The target is a DUF3293 domain-containing protein from Bacteroidota.

Target sequence: MEITNDLILAYTNTKFHVFIPAIIIEIGKRNEDLDSLIKGDEQVEWAYLTAYNPYSKELTDKENLKRQSQLLSKISDYKFYEGEGVGEDPTWKPERSILIVGIPKNEAISSGREFEQNAIVYGKINEVPELIILN

Starting binder: MSKKEKDEKDERDLKALIKIIEEYGELIDAAQEEMEESDDEDELEELKAIFRFLVSKFKQFIRQYDNIKRRLRRRRQ

Backbone model:
Amino acid sequence: MEITNDLILAYTNTKFHVFIPAIIIEIGKRNEDLDSLIKGDEQVEWAYLTAYNPYSKELTDKENLKRQSQLLSKISDYKFYEGEGVGEDPTWKPERSILIVGIPKNEAISSGREFEQNAIVYGKINEVPELIILN
Amino acid sequence: MSKKEKDEKDERDLKALIKIIEEYGELIDAAQEEMEESDDEDELEELKAIFRFLVSKFKQFIRQYDNIKRRLRRRRQ
Repeated sequence: MEITNDLILAYTNTKFHVFIPAIIIEIGKRNEDLDSLIKGDEQVEWAYLTAYNPYSKELTDKENLKRQSQLLSKISDYKFYEGEGVGEDPTWKPERSILIVGIPKNEAISSGREFEQNAIVYGKINEVPELIILN
Repeated sequence: MSKKEKDEKDERDLKALIKIIEEYGELIDAAQEEMEESDDEDELEELKAIFRFLVSKFKQFIRQYDNIKRRLRRRRQ
């Protein structure tokens, strides 16, 4: 599926929350609290993913819960933190999401594709969070 | 960090943990329902593994909640 400029802008304006510790990740903006968290876990890279709503197509709660359980099981060997993505449009429900610590970029991309996402967020310590388009 | 700031952080974390625990409860219920509906042996084994993982995480979050709640209570006595 091709990504439009509007979808890219929507992702760039999304706030990617981590609940505990409380962190808000934003595309293109350095985040010292996030860097400290990843460093404290003795890792150098991370990804932020969801299994909700493949290709931005809204699914039922039951369908999304099943997909999220599968994602959680797949990445269970990594340390991860619970969160949610909150878009700029208030009519969109927040999407249950996870911050995965220490996951290599290629594996994060593969996971995003497996769960049919348009994009993922990836980063390294001391760098800005990057939007990675999958299709 | 001051006593007030520690209390505020703990209260925020407790609210977040309630949300997380409720979400894991939903994940567990959905997995249990899928196991009840499945007649595929391979699918059932996969679902059982997912179920055990979710329950393990659920228990971890409950322990974290209890620990923070006790810490907050002691600080306020």

All structures and binding outcomes here are computed predictions, not measurements.

## Mutant 1: position 30

Does aspartate in place of Ala30 make the binder stick better than the template, the best design so far?

Prediction: No, binding stays roughly where it was. Ala30, in the binder's first helix, rests against the target's Leu65. Aspartate instead forms a salt bridge with target Lys62, while binder Glu37 loses its bridge to that lysine and binder Arg12 meets target Ala22. One charge pair seems simply to replace another. The starting design remains the template.

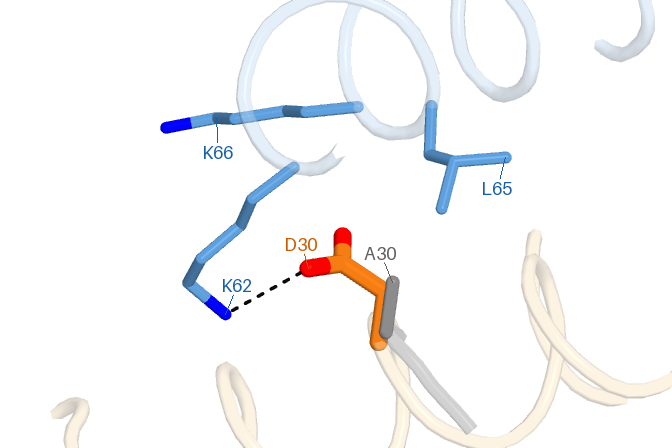
Aspartate (orange) in place of Ala30 (gray), with target Lys62, Leu65 and Lys66 (blue). Throughout, dashed lines are the polar contacts of just the one model drawn; only those that persist from model to model count as bonds in the text.

## Mutant 2: position 20

Does leucine in place of the binder's Ile20 improve binding?

Prediction: No, it makes binding worse. Both side chains lie against target Phe19 and Glu82, but farther along the helix, binder Glu26 and Ala30 lose target Leu65, and Glu37 loses target Lys62. Isoleucine branches at the beta carbon, next to the backbone, and leucine one carbon farther out, so the new shape may seat the helix differently. Isoleucine stays.

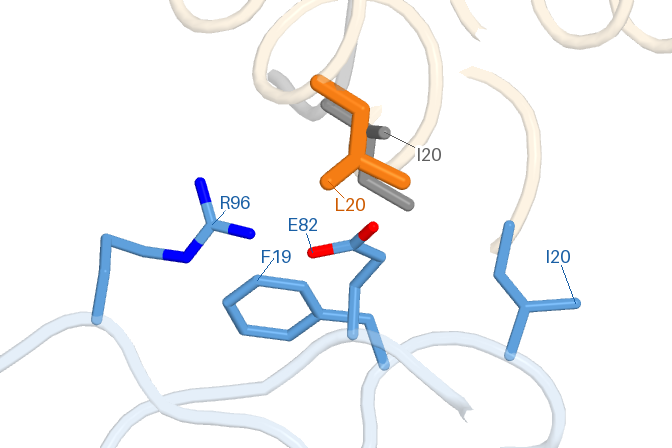
Leucine in place of binder Ile20, with target Phe19, Ile20, Glu82 and Arg96.

## Mutant 3: positions 34 and 54

Do phenylalanine in place of Glu34 and methionine in place of Leu54 weaken or strengthen the grip?

Prediction: They weaken it. Phe34 lies against target Lys62 and Lys66 but cannot keep the glutamate's salt bridge to Lys66. In the second helix, Met54 settles against target Ser69 and Leu72, which leucine only grazes. The added packing may not repay the lost charge pair, though neither substitution is tested alone. Both are dropped.

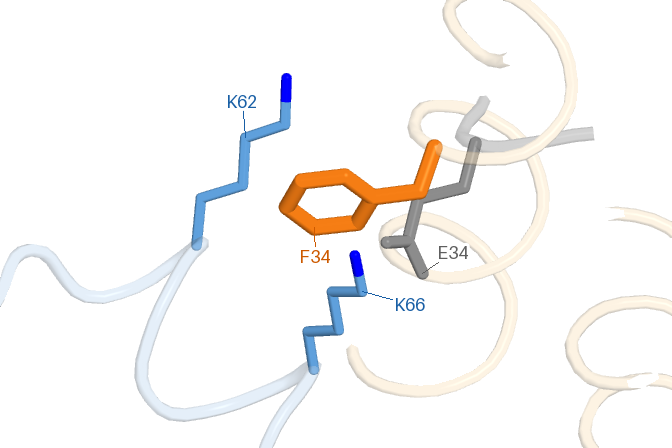
Phenylalanine in place of Glu34, with target Lys62 and Lys66.

## Mutant 4: position 17

What does lysine in place of Leu17 do to the interaction?

Prediction: Nothing notable; the interaction holds. Lysine touches the target's Ile20 as leucine does, probably through the hydrocarbon part of its side chain. Binder Phe61 slips away from target Glu82 at no evident cost. The template keeps leucine.

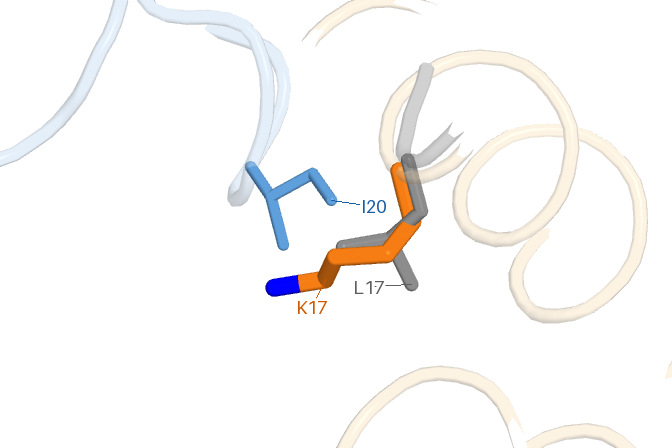
Lysine in place of Leu17, with the target's Ile20.

## Mutant 5: position 23

Should the mutant with threonine in place of Glu23 bind worse than the template?

Prediction: No, it should bind better. Glu23, in the first helix, forms a salt bridge with target Arg96 but also sits close to the negative charge of target Glu82. Threonine stays against Arg96 and hydrogen-bonds to it without carrying a charge. Relief from repulsion plausibly explains the gain, even though binder Ala30 and Phe61 ease away from the target. This mutant becomes the template.

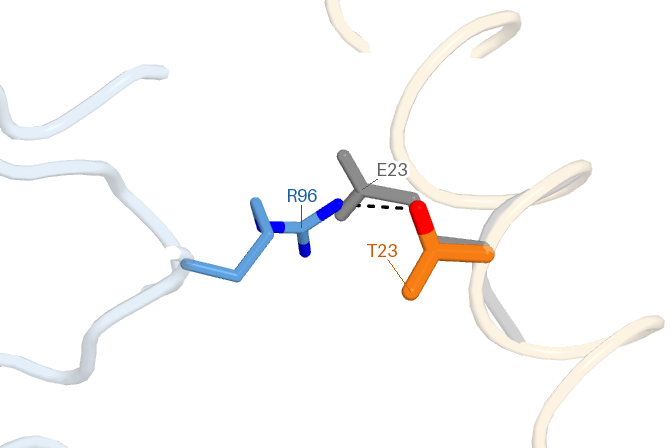
Threonine in place of Glu23, with target Arg96.

## Mutant 6: positions 20 and 33

Do leucine in place of binder Ile20 and leucine in place of Glu33 make the binder stick better?

Prediction: No, binding becomes far worse. Leu20 still meets target Phe19 and Glu82, and position 33 only brushes target Lys62 before and after, so the contacts do not explain the drop. Leu20 is already unfavorable alone in mutant 2, but the template has since changed, which leaves the share of Leu33 uncertain. Neither is kept.

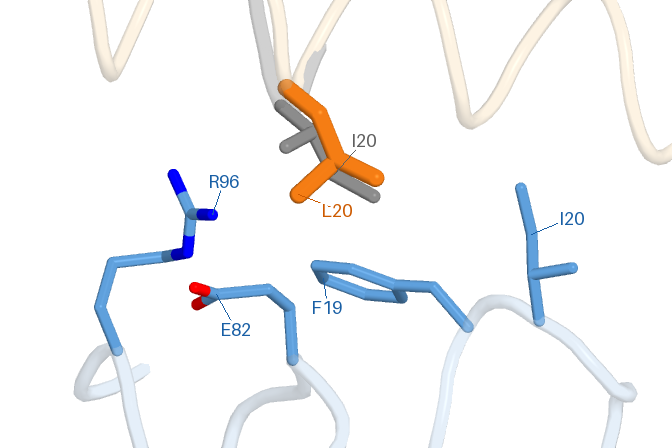
Leucine in place of binder Ile20, beside target Phe19, Ile20, Glu82 and Arg96.

## Mutant 7: position 63

Does glutamate in place of Arg63 improve binding?

Prediction: No, it is roughly neutral. Neither residue at this second-helix position makes lasting contact with the target, which is probably why even a charge reversal passes unnoticed. Arginine stays.

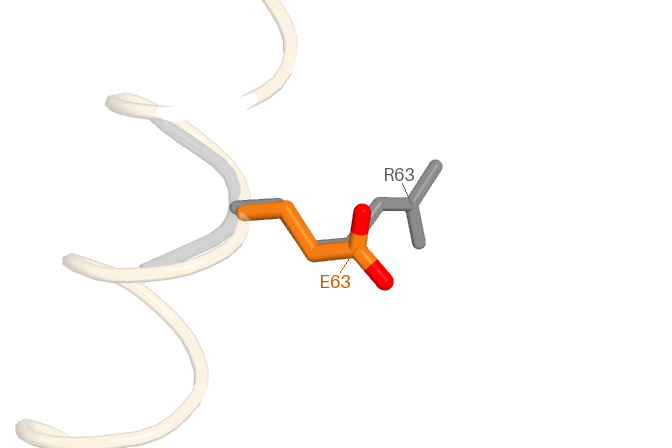
Glutamate in place of Arg63, with no target residue near enough to draw.

## Mutant 8: positions 20 and 50

Do glutamate in place of binder Ile20 and threonine in place of Ile50 weaken or strengthen the grip?

Prediction: They weaken it greatly. Glu20 gains a salt bridge with target Arg96 but brings a negative charge next to target Glu82. Binder Lys19 loses target Phe19 and Glu84, and Thr23 loses its hydrogen bond to Arg96. Thr50 keeps the isoleucine's contact with target Ser73 and adds a hydrogen bond. The disruption around Glu20 makes it the likelier cause, although the two act together here. Both are discarded.

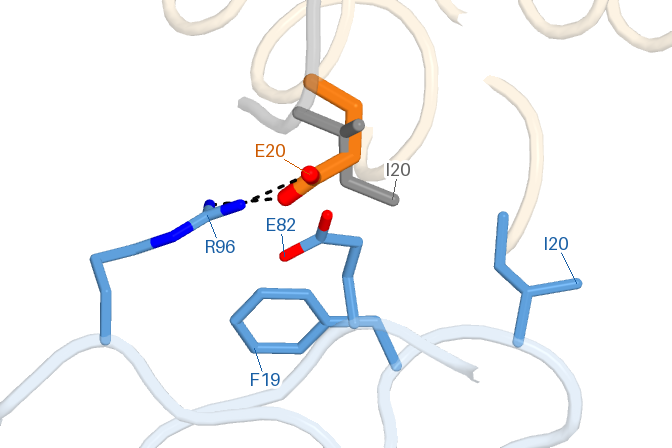
Glutamate in place of binder Ile20, with target Phe19, Ile20, Glu82 and Arg96.

## Mutant 9: position 50

What does tyrosine in place of Ile50 do to the interaction?

Prediction: It loosens the interaction. Tyrosine still lies against target Ser73 and adds hydrogen bonds to target Ser69, including its backbone. Yet the first helix gives up packing, between binder Lys19, Thr23 and Glu34 and target Phe19, Arg96 and Lys66 respectively. The bulky ring may shift the whole binder, costing more than its hydrogen bonds return. Ile50 stays.

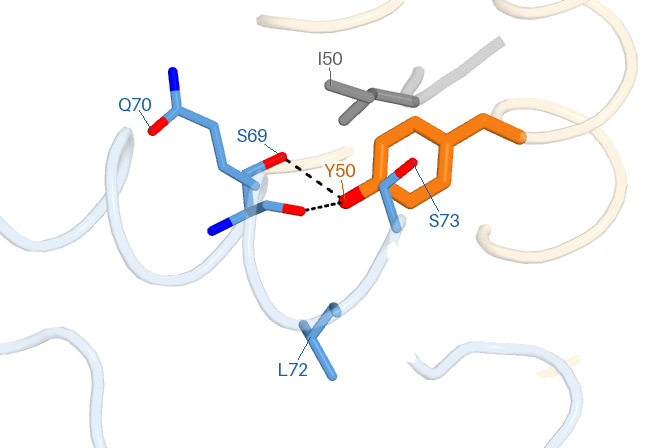
Tyrosine in place of Ile50, with target Ser69, Gln70, Leu72 and Ser73.

## Mutant 10: positions 34 and 54

Should the mutant with lysine in place of Glu34 and glutamine in place of Leu54 bind worse than the template?

Prediction: Yes, far worse. The salt bridge with target Lys66 gives way to two neighboring positive charges. Gln54 hydrogen-bonds to target Ser69, but puts a polar group where leucine skims Ser69 and Leu72. Repulsion is a likely contributor, and the loss of a hydrophobic side chain may be another. The template is unchanged.

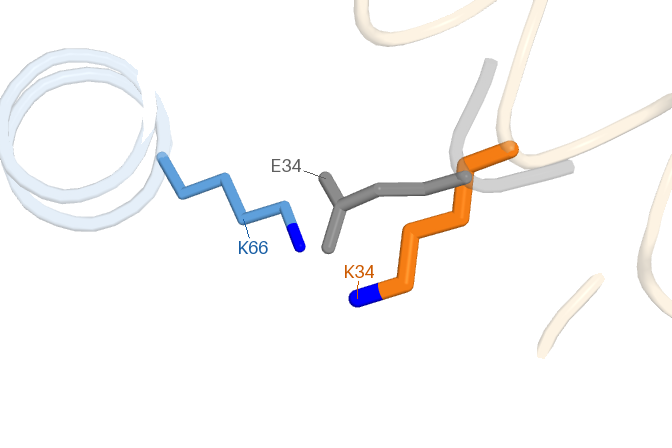
Lysine in place of Glu34, with target Lys66.

## Mutant 11: positions 24 and 30

Do leucine in place of Tyr24 and leucine in place of Ala30 make the binder stick better?

Prediction: No, binding becomes far worse. In the template, Tyr24 rests against target Leu72 and Glu82 and hydrogen-bonds to the latter, while Ala30 only grazes target Leu65. The mutant cannot be placed reliably on the target, so its contacts are unknown. Losing the tyrosine's ring and hydroxyl could be responsible, as could crowding by Leu30. Neither is carried forward.

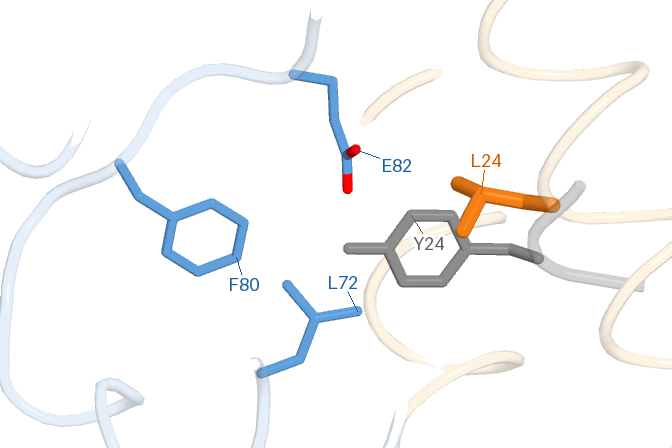
Leucine in place of Tyr24, with target Leu72, Phe80 and Glu82.

## Mutant 12: position 26

Does aspartate in place of Glu26 improve binding?

Prediction: No, it is roughly neutral. The shorter acid touches target Leu65 just as glutamate does, suggesting that this contact needs little reach. Glutamate stays.

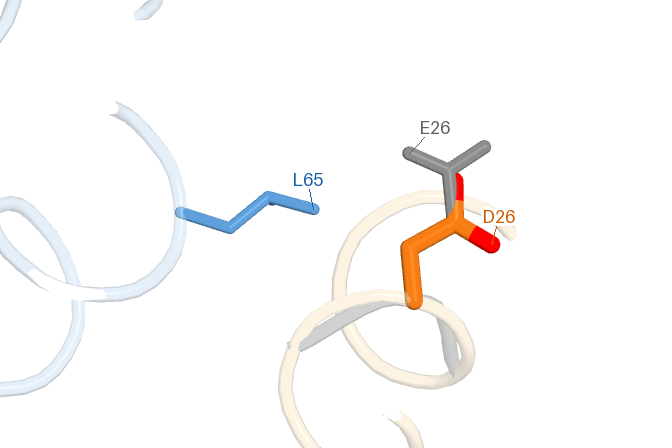
Aspartate in place of Glu26, with target Leu65.

## Mutant 13: positions 16 and 34

Do leucine in place of Ala16 and asparagine in place of Glu34 weaken or strengthen the grip?

Prediction: They weaken it. Leu16 keeps the alanine's contact with the target's Ile20 and also reaches target Phe19. Asn34 still touches target Lys66 but has no charge for a salt bridge. As in mutants 3 and 10, losing that bridge accompanies weaker predicted binding, though always alongside a second substitution. Both are dropped.

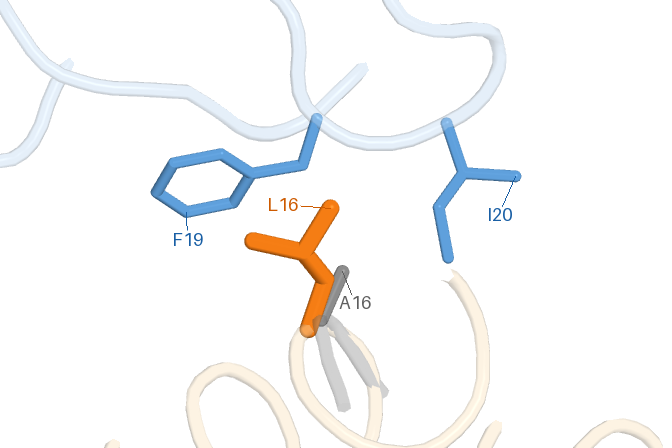
Leucine in place of Ala16, with target Phe19 and Ile20.

## Mutant 14: positions 27 and 30

What do tyrosine in place of Leu27 and valine in place of Ala30 do to the interaction?

Prediction: They tighten it. Tyr27 keeps the leucine's contacts with target Leu65 and Ser69 and extends to Gln68 and Leu72. Val30 nestles among target Lys62, Leu65 and Lys66, where alanine hardly reaches Leu65. The second helix joins in, with binder Phe53 meeting target Ser73 and Leu54 meeting Ser69. The larger side chains appear to fill spare room along the target's helix, and the credit belongs to the pair. This mutant becomes the template.

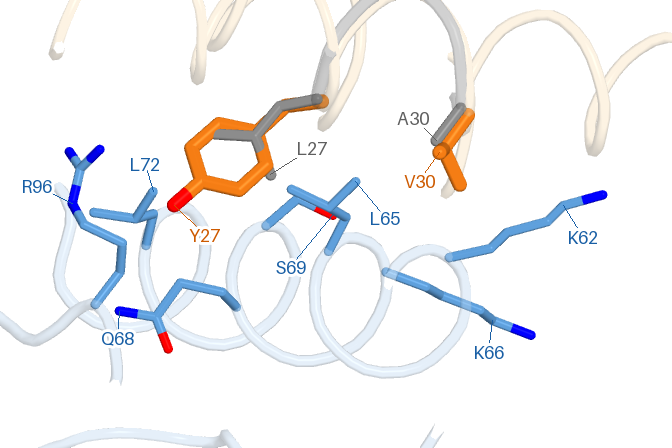
Tyrosine in place of Leu27 and valine in place of Ala30, with target Lys62, Leu65, Lys66, Gln68, Ser69, Leu72 and Arg96.

## Mutant 15: position 19

Should the mutant with glutamate in place of Lys19 bind worse than the template?

Prediction: No, about the same. Lysine lies against target Phe19 and forms a salt bridge with target Glu84. Glutamate gives up both and only brushes target Arg96, so those contacts seem to contribute little. Lysine stays.

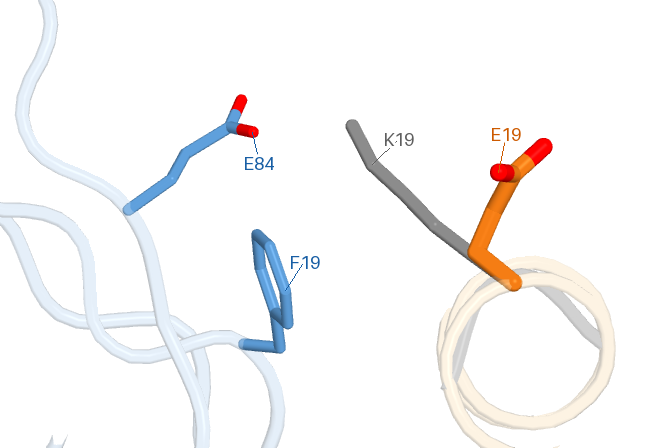
Glutamate in place of Lys19, with target Phe19 and Glu84.

## Mutant 16: position 61

Does leucine in place of Phe61 make the binder stick better?

Prediction: No, binding stays roughly where it was. This second-helix ring only skims target Glu82, and leucine makes no persistent contact, so there is apparently little to lose. The template keeps phenylalanine.

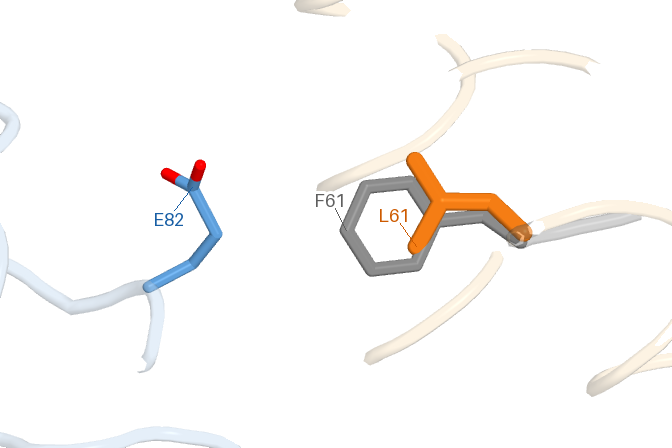
Leucine in place of Phe61, with target Glu82.

## Mutant 17: positions 19 and 20

Do arginine in place of Lys19 and valine in place of binder Ile20 improve binding?

Prediction: No, they are roughly neutral. Arginine preserves the contact with target Phe19 and the salt bridge with Glu84, and valine still lies against target Phe19 and Glu82. Valine shares the beta branch that leucine and glutamate lack, which may be why it is tolerated in this pair. Neither is adopted.

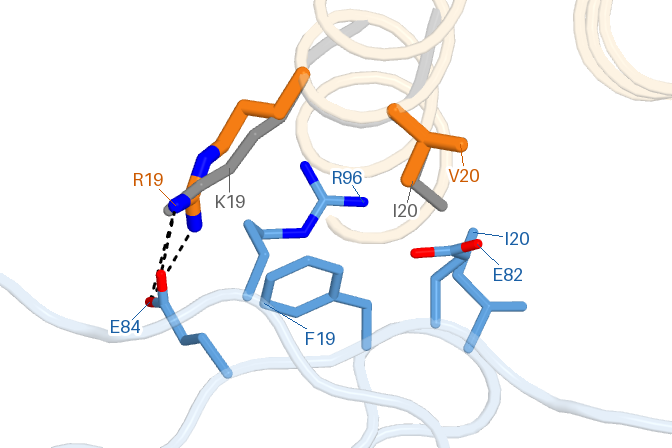
Arginine in place of Lys19 and valine in place of binder Ile20, with target Phe19, Ile20, Glu82, Glu84 and Arg96.

## Mutant 18: position 26

Does methionine in place of Glu26 weaken or strengthen the grip?

Prediction: Neither, the grip is essentially unchanged. Methionine touches target Leu65 as both acids do, so neither charge nor hydrophobicity seems to matter much here. Glutamate stays.

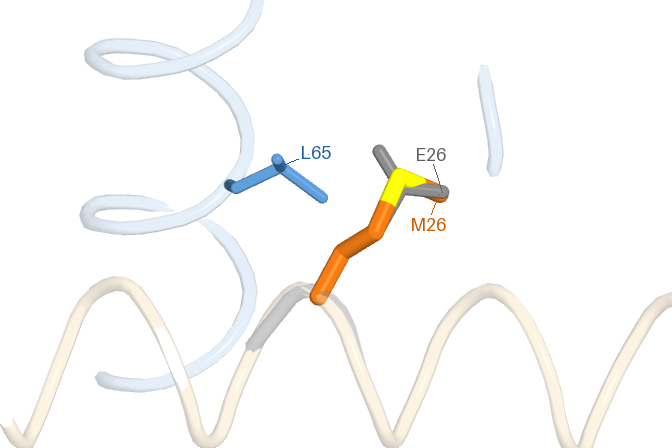
Methionine in place of Glu26, with target Leu65.

## What the predictions favor

The best design overall is mutant 14, carrying Thr23, Tyr27 and Val30. It is predicted to bind better than the starting design, with a confidently modelled interface.

Final binder: MSKKEKDEKDERDLKALIKIIETYGEYIDVAQEEMEESDDEDELEELKAIFRFLVSKFKQFIRQYDNIKRRLRRRRQ

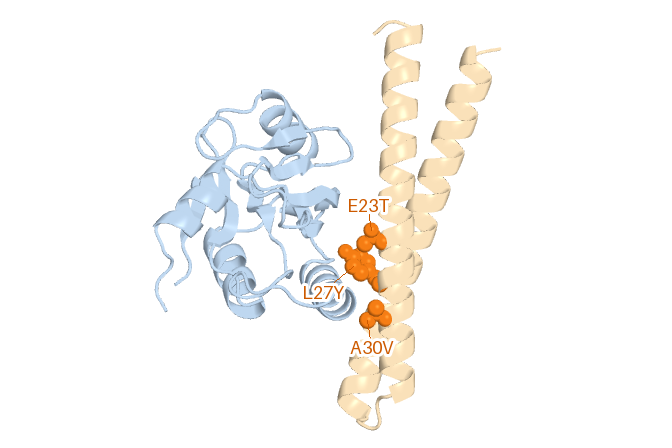
The final complex, with the target pale blue, the binder pale orange and the side chains that differ from the start as orange spheres.

The binder's first helix carries most of the interface. Along the target's helix from Lys62 to Leu72, the predictions favor an aromatic residue at binder position 27 together with a compact hydrophobic one at 30, and probably an acid at 34 facing Lys66. Near target Phe19, Glu82 and Arg96, they favor a beta-branched hydrophobic residue at binder position 20 and a small, uncharged hydrogen-bonding residue at 23. Tyr24, which spans target Leu72 and Glu82, looks worth preserving, although it is never changed alone.

In the second helix, isoleucine is preferred to tyrosine at 50, while the untested Phe53 and Lys57 cover target Phe80. Binder positions 17, 19, 26, 61 and 63 tolerate the substitutions tried. The predictions argue against leucine at binder position 20, acids crowding target Glu82, a positive charge facing target Lys66, and new hydrogen bonds that come at the cost of packing elsewhere.